The target is a resolvase HTH domain-containing protein from Nonomuraea.

Target sequence: MSDQTGEPLTPQEIDAFLKRYAAGDPVGEIAADFDVSVTTIVRYANARKVRRPSGAARRSRSKTLTDEQMEELRAAYPDPNRKPAEIARALGIPVETLARIASNEGLRRPK

Starting minibinder sequence: MSKMSRDDFFDIGEDLIEEYPGDKDAALKAIEEIRADFGNDDDDLKEALQEIIDILYEELEEQ

Structure prediction before any mutation:
């Protein structure tokens, strides 16, 4: 893949930004420092199976709801009268975590 | 190119949202580009990811 200037990326540049990616550096900072898009970094990381330290915590966080909270989510998420941001606040989780949990549970929004 | 799993997508998506606290529009644009880059060989995954992106844009509009 090319950097944002259209010049081919060298193997050394790829190794360097993937090392920072694996260390958990903010992806936007890596992208700016190497003058490449976030998408380019993610594409190479996925191809080389490079993972970030935060992944374990994010996957663990998606399992924090009690059985009672899960039942509330199952009822609320498909309800067109309930907004995702409201449901997330009621459950005490970020809306992006709500979306992940709902996806894991096979729940879909109406419409 | 290797397919990105749903877990891999959510991992990076959540990281981007946290890393761009003052510019969530930039995070959402990056997330949308990552989703588009997966290609389109799984219609169910595409719909699930688009739903997530729609939810995040709705949250952005409330700020």
């Amino acid at each position: 893949m090319s950097d944002q200037t259209g010049e081919p990326l060298t193997p050394q540049e790829i190794d360097a930004f993937l090392k920072r990616y694996a260390a958990g550096d903010p992806v936007g900072e890596i992208a700016a420092d190497f003058d490449v898009s976030v998408t380019t970094i993610v594409r190479y990381a996925n191809a080389r199976k490079v993972r970030r330290p935060s992944g374990a915590a994010r996957r663990s966080r998606s399992k924090t709801l009690t059985d009672e909270q899960m039942e509330e989510l199952r009822a609320a998420y498909p309800d067109p009268n309930r907004k995702p941001a409201e449901i997330a606040r009621a459950l005490g989780i970020p809306v992006e975590t709500l979306a992940r949990i709902a996806s894991n549970e096979g729940l879909r929004r109406p419409k | 190119m290797s397919k990105m799993s749903r877990d891999d997508f959510f991992d990076i998506g959540e990281d981007l949202i946290e890393e761009y606290p003052g510019d969530k529009d930039a995070a959402l644009k990056a997330i949308e580009e990552i989703r588009a880059d997966f290609g389109n060989d799984d219609d169910d995954l595409k719909e699930a990811l688009q739903e997530i992106i729609d939810i995040l844009y709705e949250e952005l509009e409330e700020q």

Every structure and binding outcome described here is computed rather than measured.

Would the starting design bind better or worse after M1S and D44E?

Prediction: Better. The binder's terminal methionine gives up its contact with target R43, while the longer acid at position 44, in helix 3, just reaches target R108. Charge attraction may help, but neither mutation is tested alone. Both are carried forward in the incumbent, the best design so far.

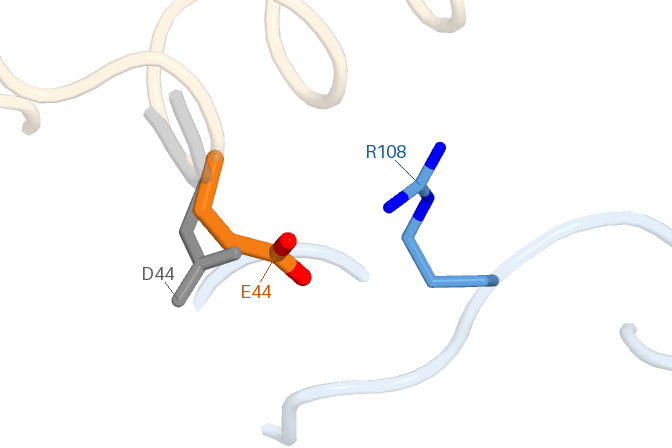
D44E beside target R108, with the old side chain gray, the new one orange and target residues blue. In every panel, a dashed line is a polar contact in that particular model; some don't hold up in repeat predictions, and the text doesn't count them.

Were the binder to carry S2N and E51D, how would it fare against the incumbent?

Prediction: Likely far worse. Binder position 2 hydrogen-bonds to target N46 either way. In helix 3, D51 still holds target R108 and R109 but loses the hydrogen bond to Y77, perhaps because aspartate is one carbon shorter. The incumbent stays.

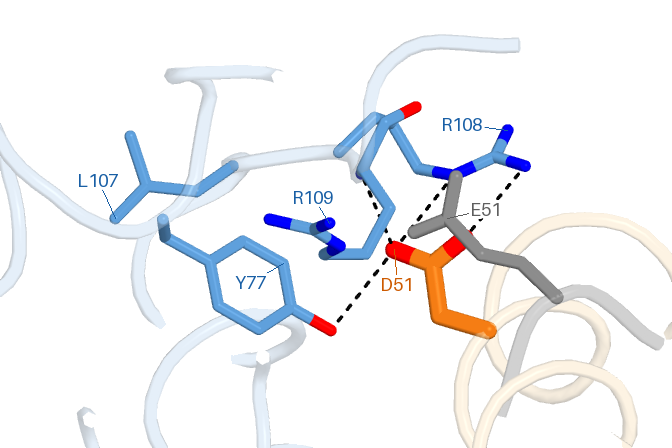
E51D with target Y77, L107, R108 and R109.

Is the D37S and I52F variant likely to gain or lose affinity?

Prediction: Likely to gain. In helix 2, serine gives up a contact with target T39 and trades a salt bridge to R43 for a backbone hydrogen bond. In helix 3, phenylalanine lies against target E96 as well as A99, so the ring may cover this surface more fully, though the credit cannot be divided. Both mutations join the incumbent.

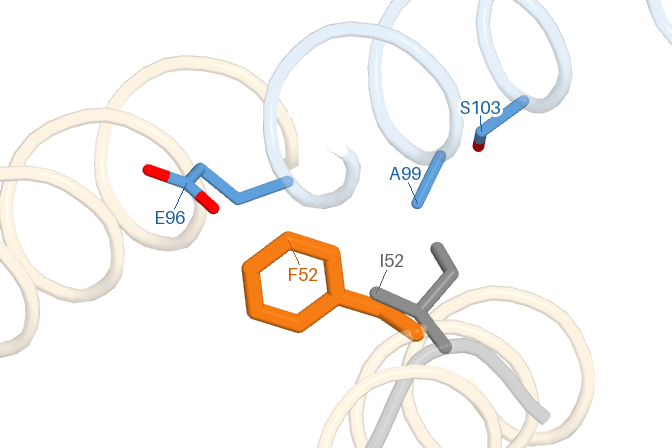
I52F with target E96, A99 and S103.

What is the binding verdict on E19S and I34V?

Prediction: Unfavorable, with much weaker binding. Binder E19, in helix 1, rests on target P26, hydrogen-bonds to the V27 backbone and pairs with R52; serine merely grazes the P26 loop. In helix 2, valine loosens isoleucine's contact with target V42. Both replacements may be too short, and neither is kept.

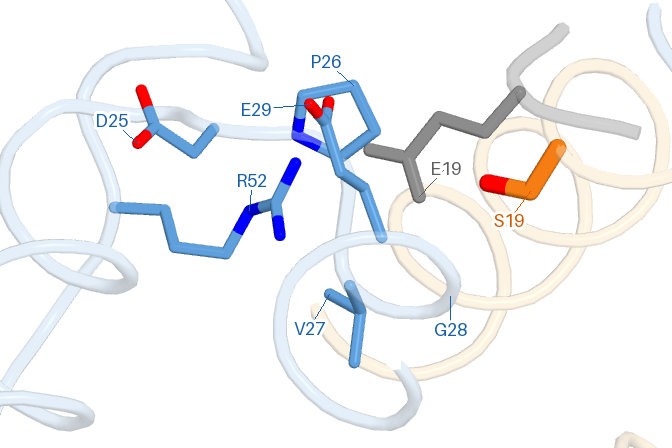
E19S with target D25 through E29 and R52.

Would the binder do better or worse with E19S and E51D together?

Prediction: Much worse. The binder again loses position 19's salt bridge to target R52 and position 51's hold on target Y77. Each mutation has now appeared in two losing pairs, which suggests, without isolating either, that glutamate's reach matters.

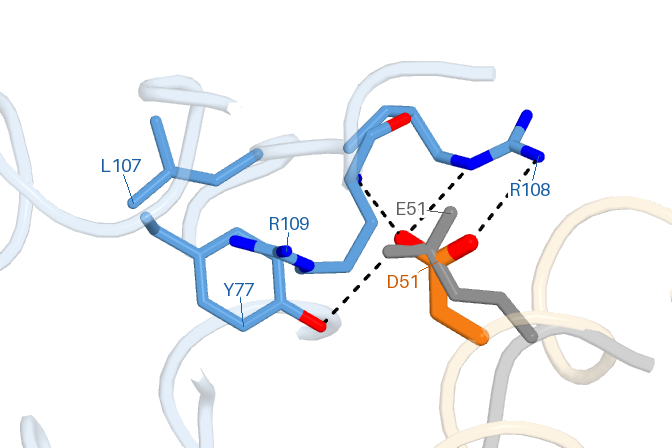
E51D beside target Y77 and L107 through R109.

How would a binder carrying E47A and I55V compare with the incumbent?

Prediction: Likely worse. Alanine removes a salt bridge to target R108, and valine keeps target P84 but no longer reaches Y77. Helix 3 thus gives up both a charge pair and some nonpolar packing, either of which could account for the decline.

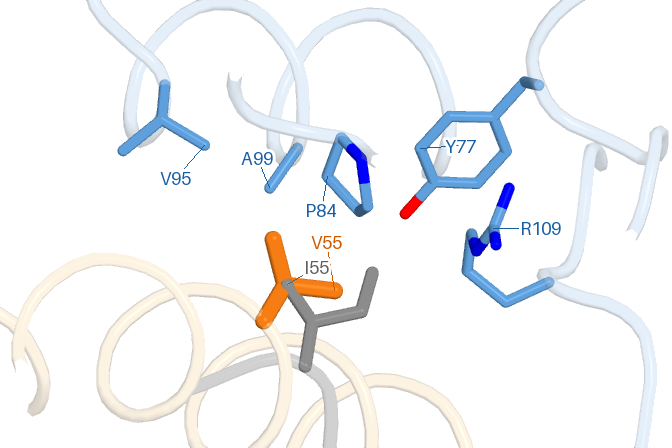
I55V with target Y77, P84, V95, A99 and R109.

Should D11S with E19Q raise or lower affinity?

Prediction: Likely to lower it sharply. Serine drops binder D11's salt bridges to target R59 and R100. Glutamine moves to target G28 and the E29 backbone, without the pairing to R52. Neutralizing two helix 1 acids probably suits this arginine-rich surface poorly.

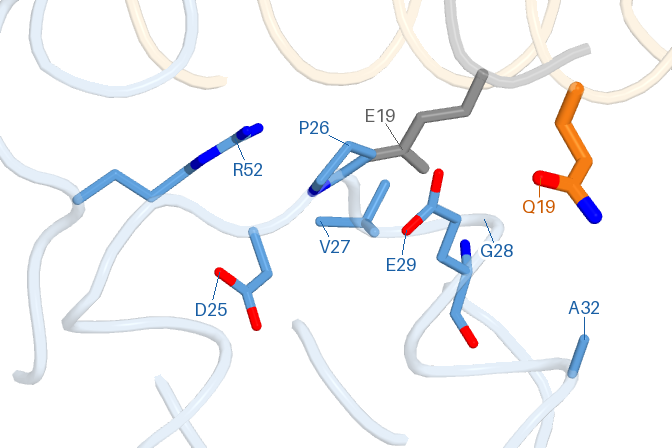
E19Q with target D25 through E29, A32 and R52.

What is the verdict on Y20V and E47Q?

Prediction: Unfavorable, with much weaker binding. In the binder's loop, valine settles against target V38, which tyrosine only brushes, but Q47 cannot keep the salt bridge to target R108. Binder K3 and M4 also release target N46. These losses may outweigh the new packing.

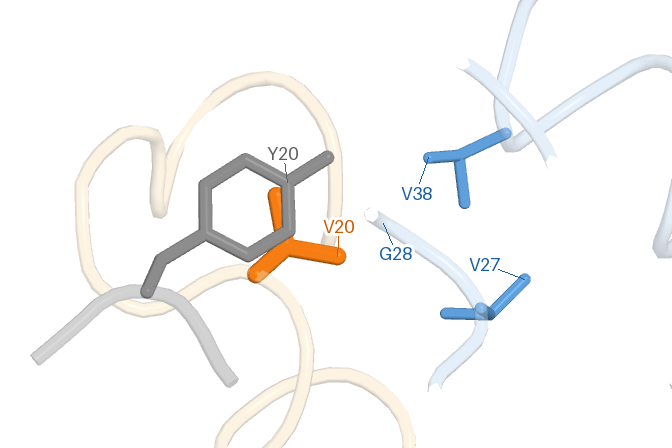
Y20V with target V27, G28 and V38.

Would binding be better or worse after E33Q and I34T?

Prediction: Much worse. Binder position 33 hardly meets target T39 in either form, while threonine loses isoleucine's close fit against target V42. As with I34V, a smaller side chain may serve this nonpolar spot poorly. Binder S37 also loses its hydrogen bond to target R43.

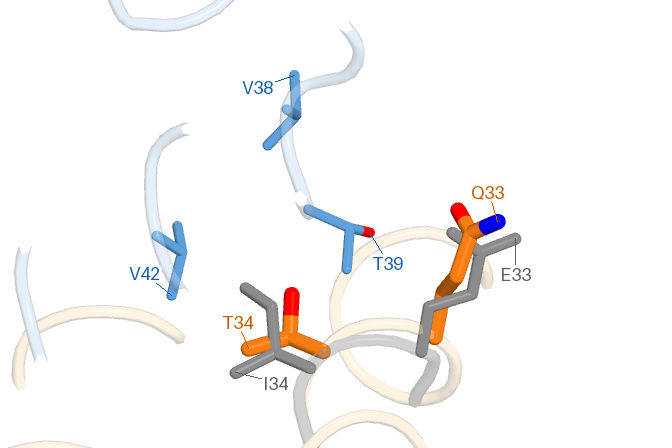
I34T and E33Q with target V38, T39 and V42.

Were the binder to carry D11E and I55A, how would it fare?

Prediction: Likely worse than the incumbent. E11 keeps the charge but pairs with target R51 instead of R59 and R100, suggesting that length matters here too. A55, like valine before it, retains target P84 and loses Y77.

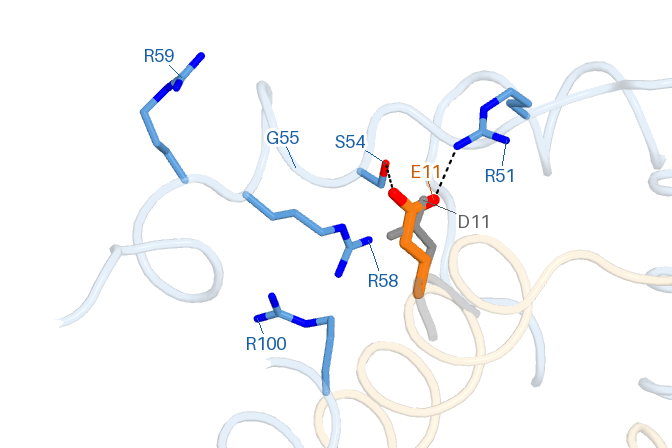
D11E with target R51, S54, G55, R58, R59 and R100.

Is the I12M and L56Y variant likely to gain or lose affinity?

Prediction: Likely to lose a great deal. Methionine in helix 1 keeps target V42 but loses Y21, and tyrosine in helix 3 only skims target E96, where leucine sits snugly. Shape may count for more than hydrophobicity alone.

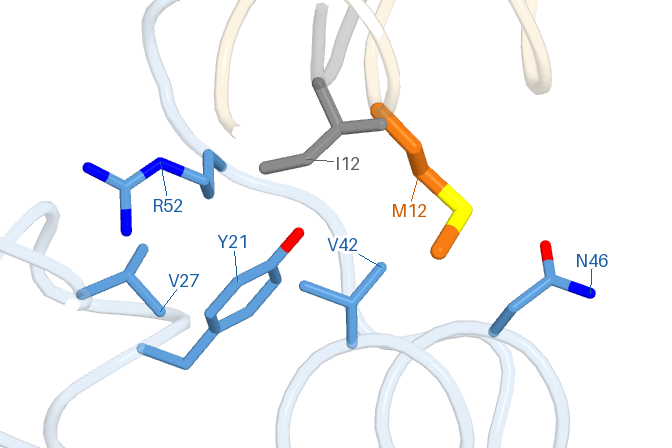
I12M with target Y21, V27, V42, N46 and R52.

What is the binding verdict on E19M and Y20D?

Prediction: Unfavorable, with far weaker binding. Methionine lies against target G28 and E29 but cannot reproduce glutamate's bonds to R52 and the V27 backbone. Binder D20 loses tyrosine's faint contacts and finds no lasting partner, so an acid next door appears to be no substitute.

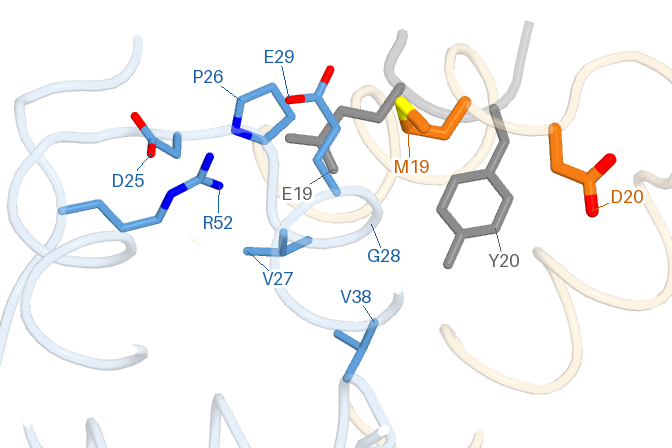
E19M and Y20D with target D25 through E29, V38 and R52.

Would the binder bind better or worse after R6K and L16V?

Prediction: Much worse. Lysine keeps a hydrogen bond to target S103 but loses arginine's bond to that residue's backbone, while valine still meets target V38. The binder also shifts on the target, and these modest helix 1 changes do not readily explain so large an effect.

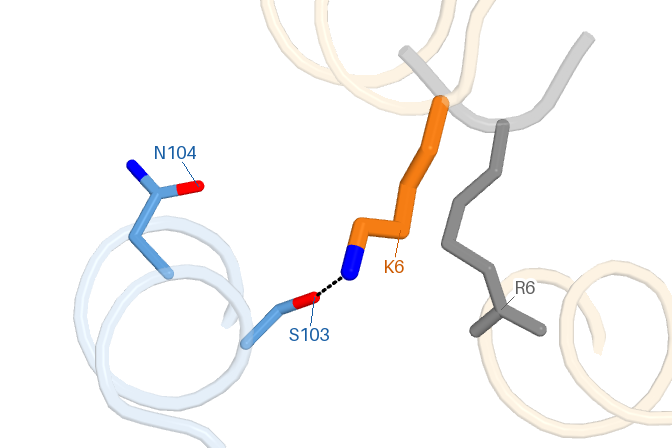
R6K with target S103 and N104.

How would a binder with D8W and E51W fare against the incumbent?

Prediction: Likely far worse. W8 exchanges a salt bridge to target R51 for packing against A45, N46 and R51. W51 forfeits glutamate's bonds to target Y77, R108 and R109. Aromatic bulk seems a poor replacement for these polar links.

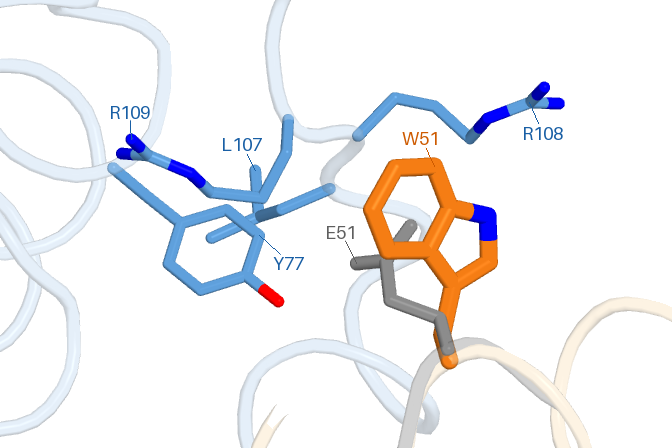
E51W with target Y77, L107, R108 and R109.

Should E14Q with E19F raise or lower affinity?

Prediction: Likely to lower it. Binder E14, in helix 1, forms salt bridges with target R58, R61 and R100; glutamine offers only a hydrogen bond to R100 while staying against E96. F19 rests on target G28 without pairing to R52. Lost charge is again a plausible cause.

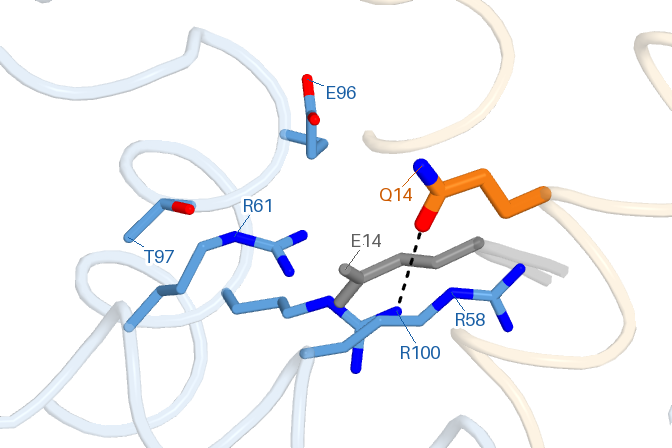
E14Q with target R58, R61, E96, T97 and R100.

What is the verdict on D11T and E62Q?

Prediction: Unfavorable, with weaker binding. Threonine stays against target G55 but loses the salt bridges to R59 and R100. Near the end of helix 3, glutamine gives up the one to target K83. Similar size apparently does not make up for missing charge.

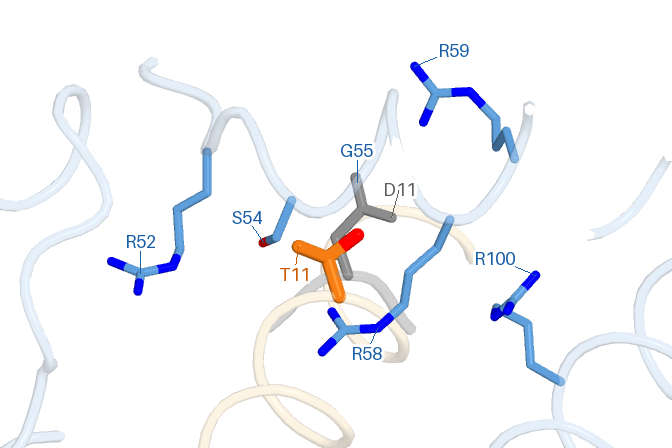
D11T with target R52, S54, G55, R58, R59 and R100.

Would binding be better or worse after E14A and F52L?

Prediction: Much worse. The variant cannot be placed reliably on the target, so its contacts are unknown. Alanine removes the acid that engages target R58, R61 and R100, and leucine replaces the ring against E96 and A99; either could contribute.

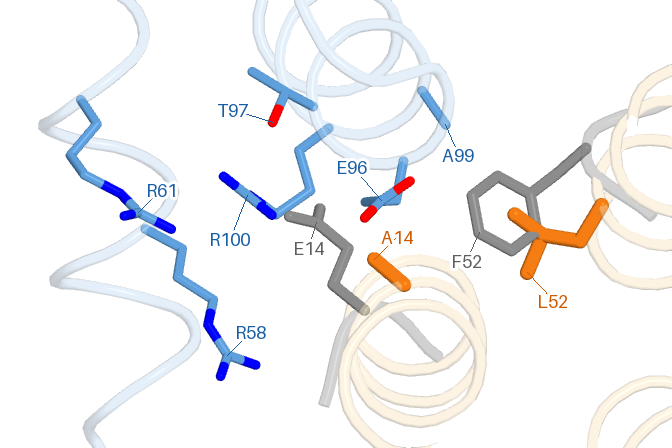
E14A and F52L with target R58, R61, E96, T97, A99 and R100.

Were the binder to carry K3R and E18N, how would it fare?

Prediction: Likely far worse than the incumbent, with no dependable bound arrangement. In the incumbent, K3 bonds through its backbone to target N46, and E18 in helix 1 pairs with target R58. Losing that acid may matter, but there are no new contacts to confirm it.

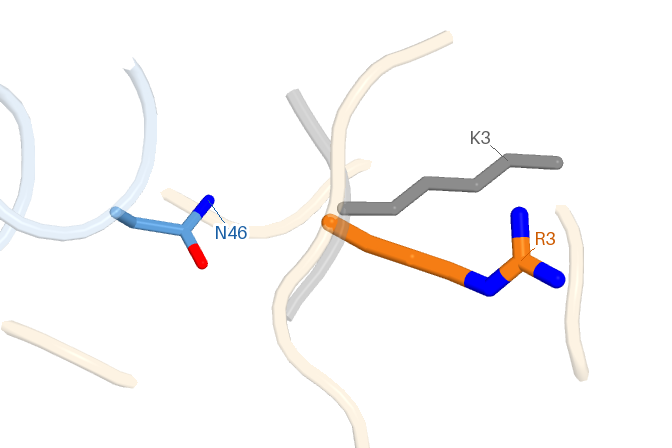
K3R near target N46, with the variant laid onto the earlier design's pose.

Is the D11A and F38W variant likely to gain or lose affinity?

Prediction: Likely to lose heavily, and how it sits on the target is uncertain. Alanine cannot form D11's salt bridges to target R59 and R100. Tryptophan might crowd the spot where the binder's loop residue F38 meets target V42, R43 and N46.

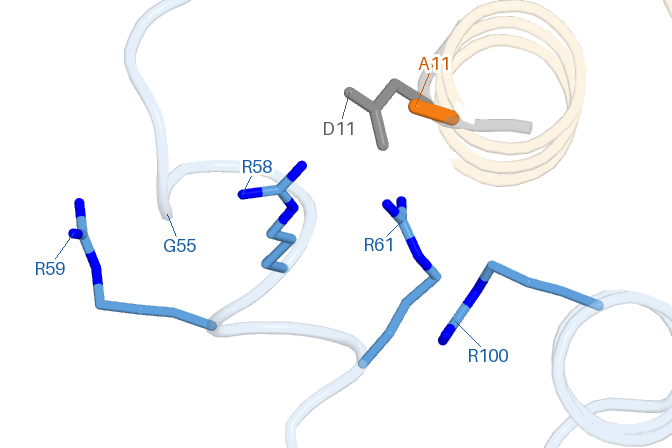
D11A with target G55, R58, R59, R61 and R100.

The best design overall comes from the third trial. It carries M1S, D37S, D44E and I52F, has a confidently modelled interface, and is predicted to bind far better than the start.

Final sequence: SSKMSRDDFFDIGEDLIEEYPGDKDAALKAIEEIRASFGNDDDELKEALQEFIDILYEELEEQ

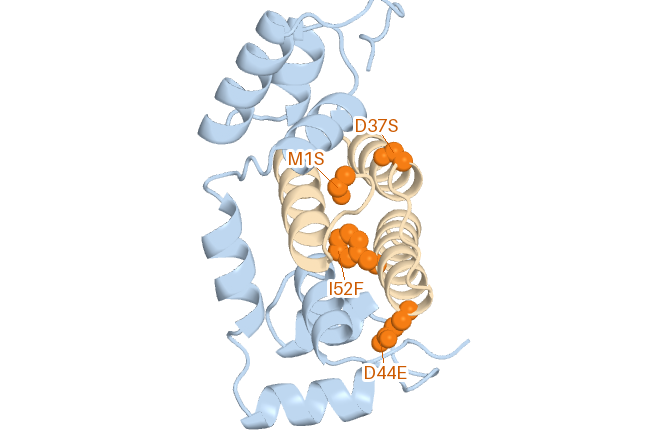
The whole final complex, with the target pale blue, the binder pale orange and side chains that differ from the start as orange spheres.

The predictions favor a binder that meets this target's arginines with well-placed acids. On helix 1, D11 pairs with target R59 and R100, E14 with R58, R61 and R100, E18 with R58, and E19 with R52, supported by binder D7, D8 and D15. On helix 3, E47 and E51 engage target R108, E51 also reaches target Y77, and E62 pairs with target K83.

Alongside these charges, the predictions favor nonpolar side chains that fit closely: binder I12, I34 and F38 around target V42, F52 against target E96 and A99, and I55 against target Y77 and P84. They disfavor neutralizing the interface acids, lengthening D11, shortening E51, trimming I34 or I55, and replacing salt bridges with aromatic bulk. Because every trial pairs its mutations, each preference at a single position remains an inference.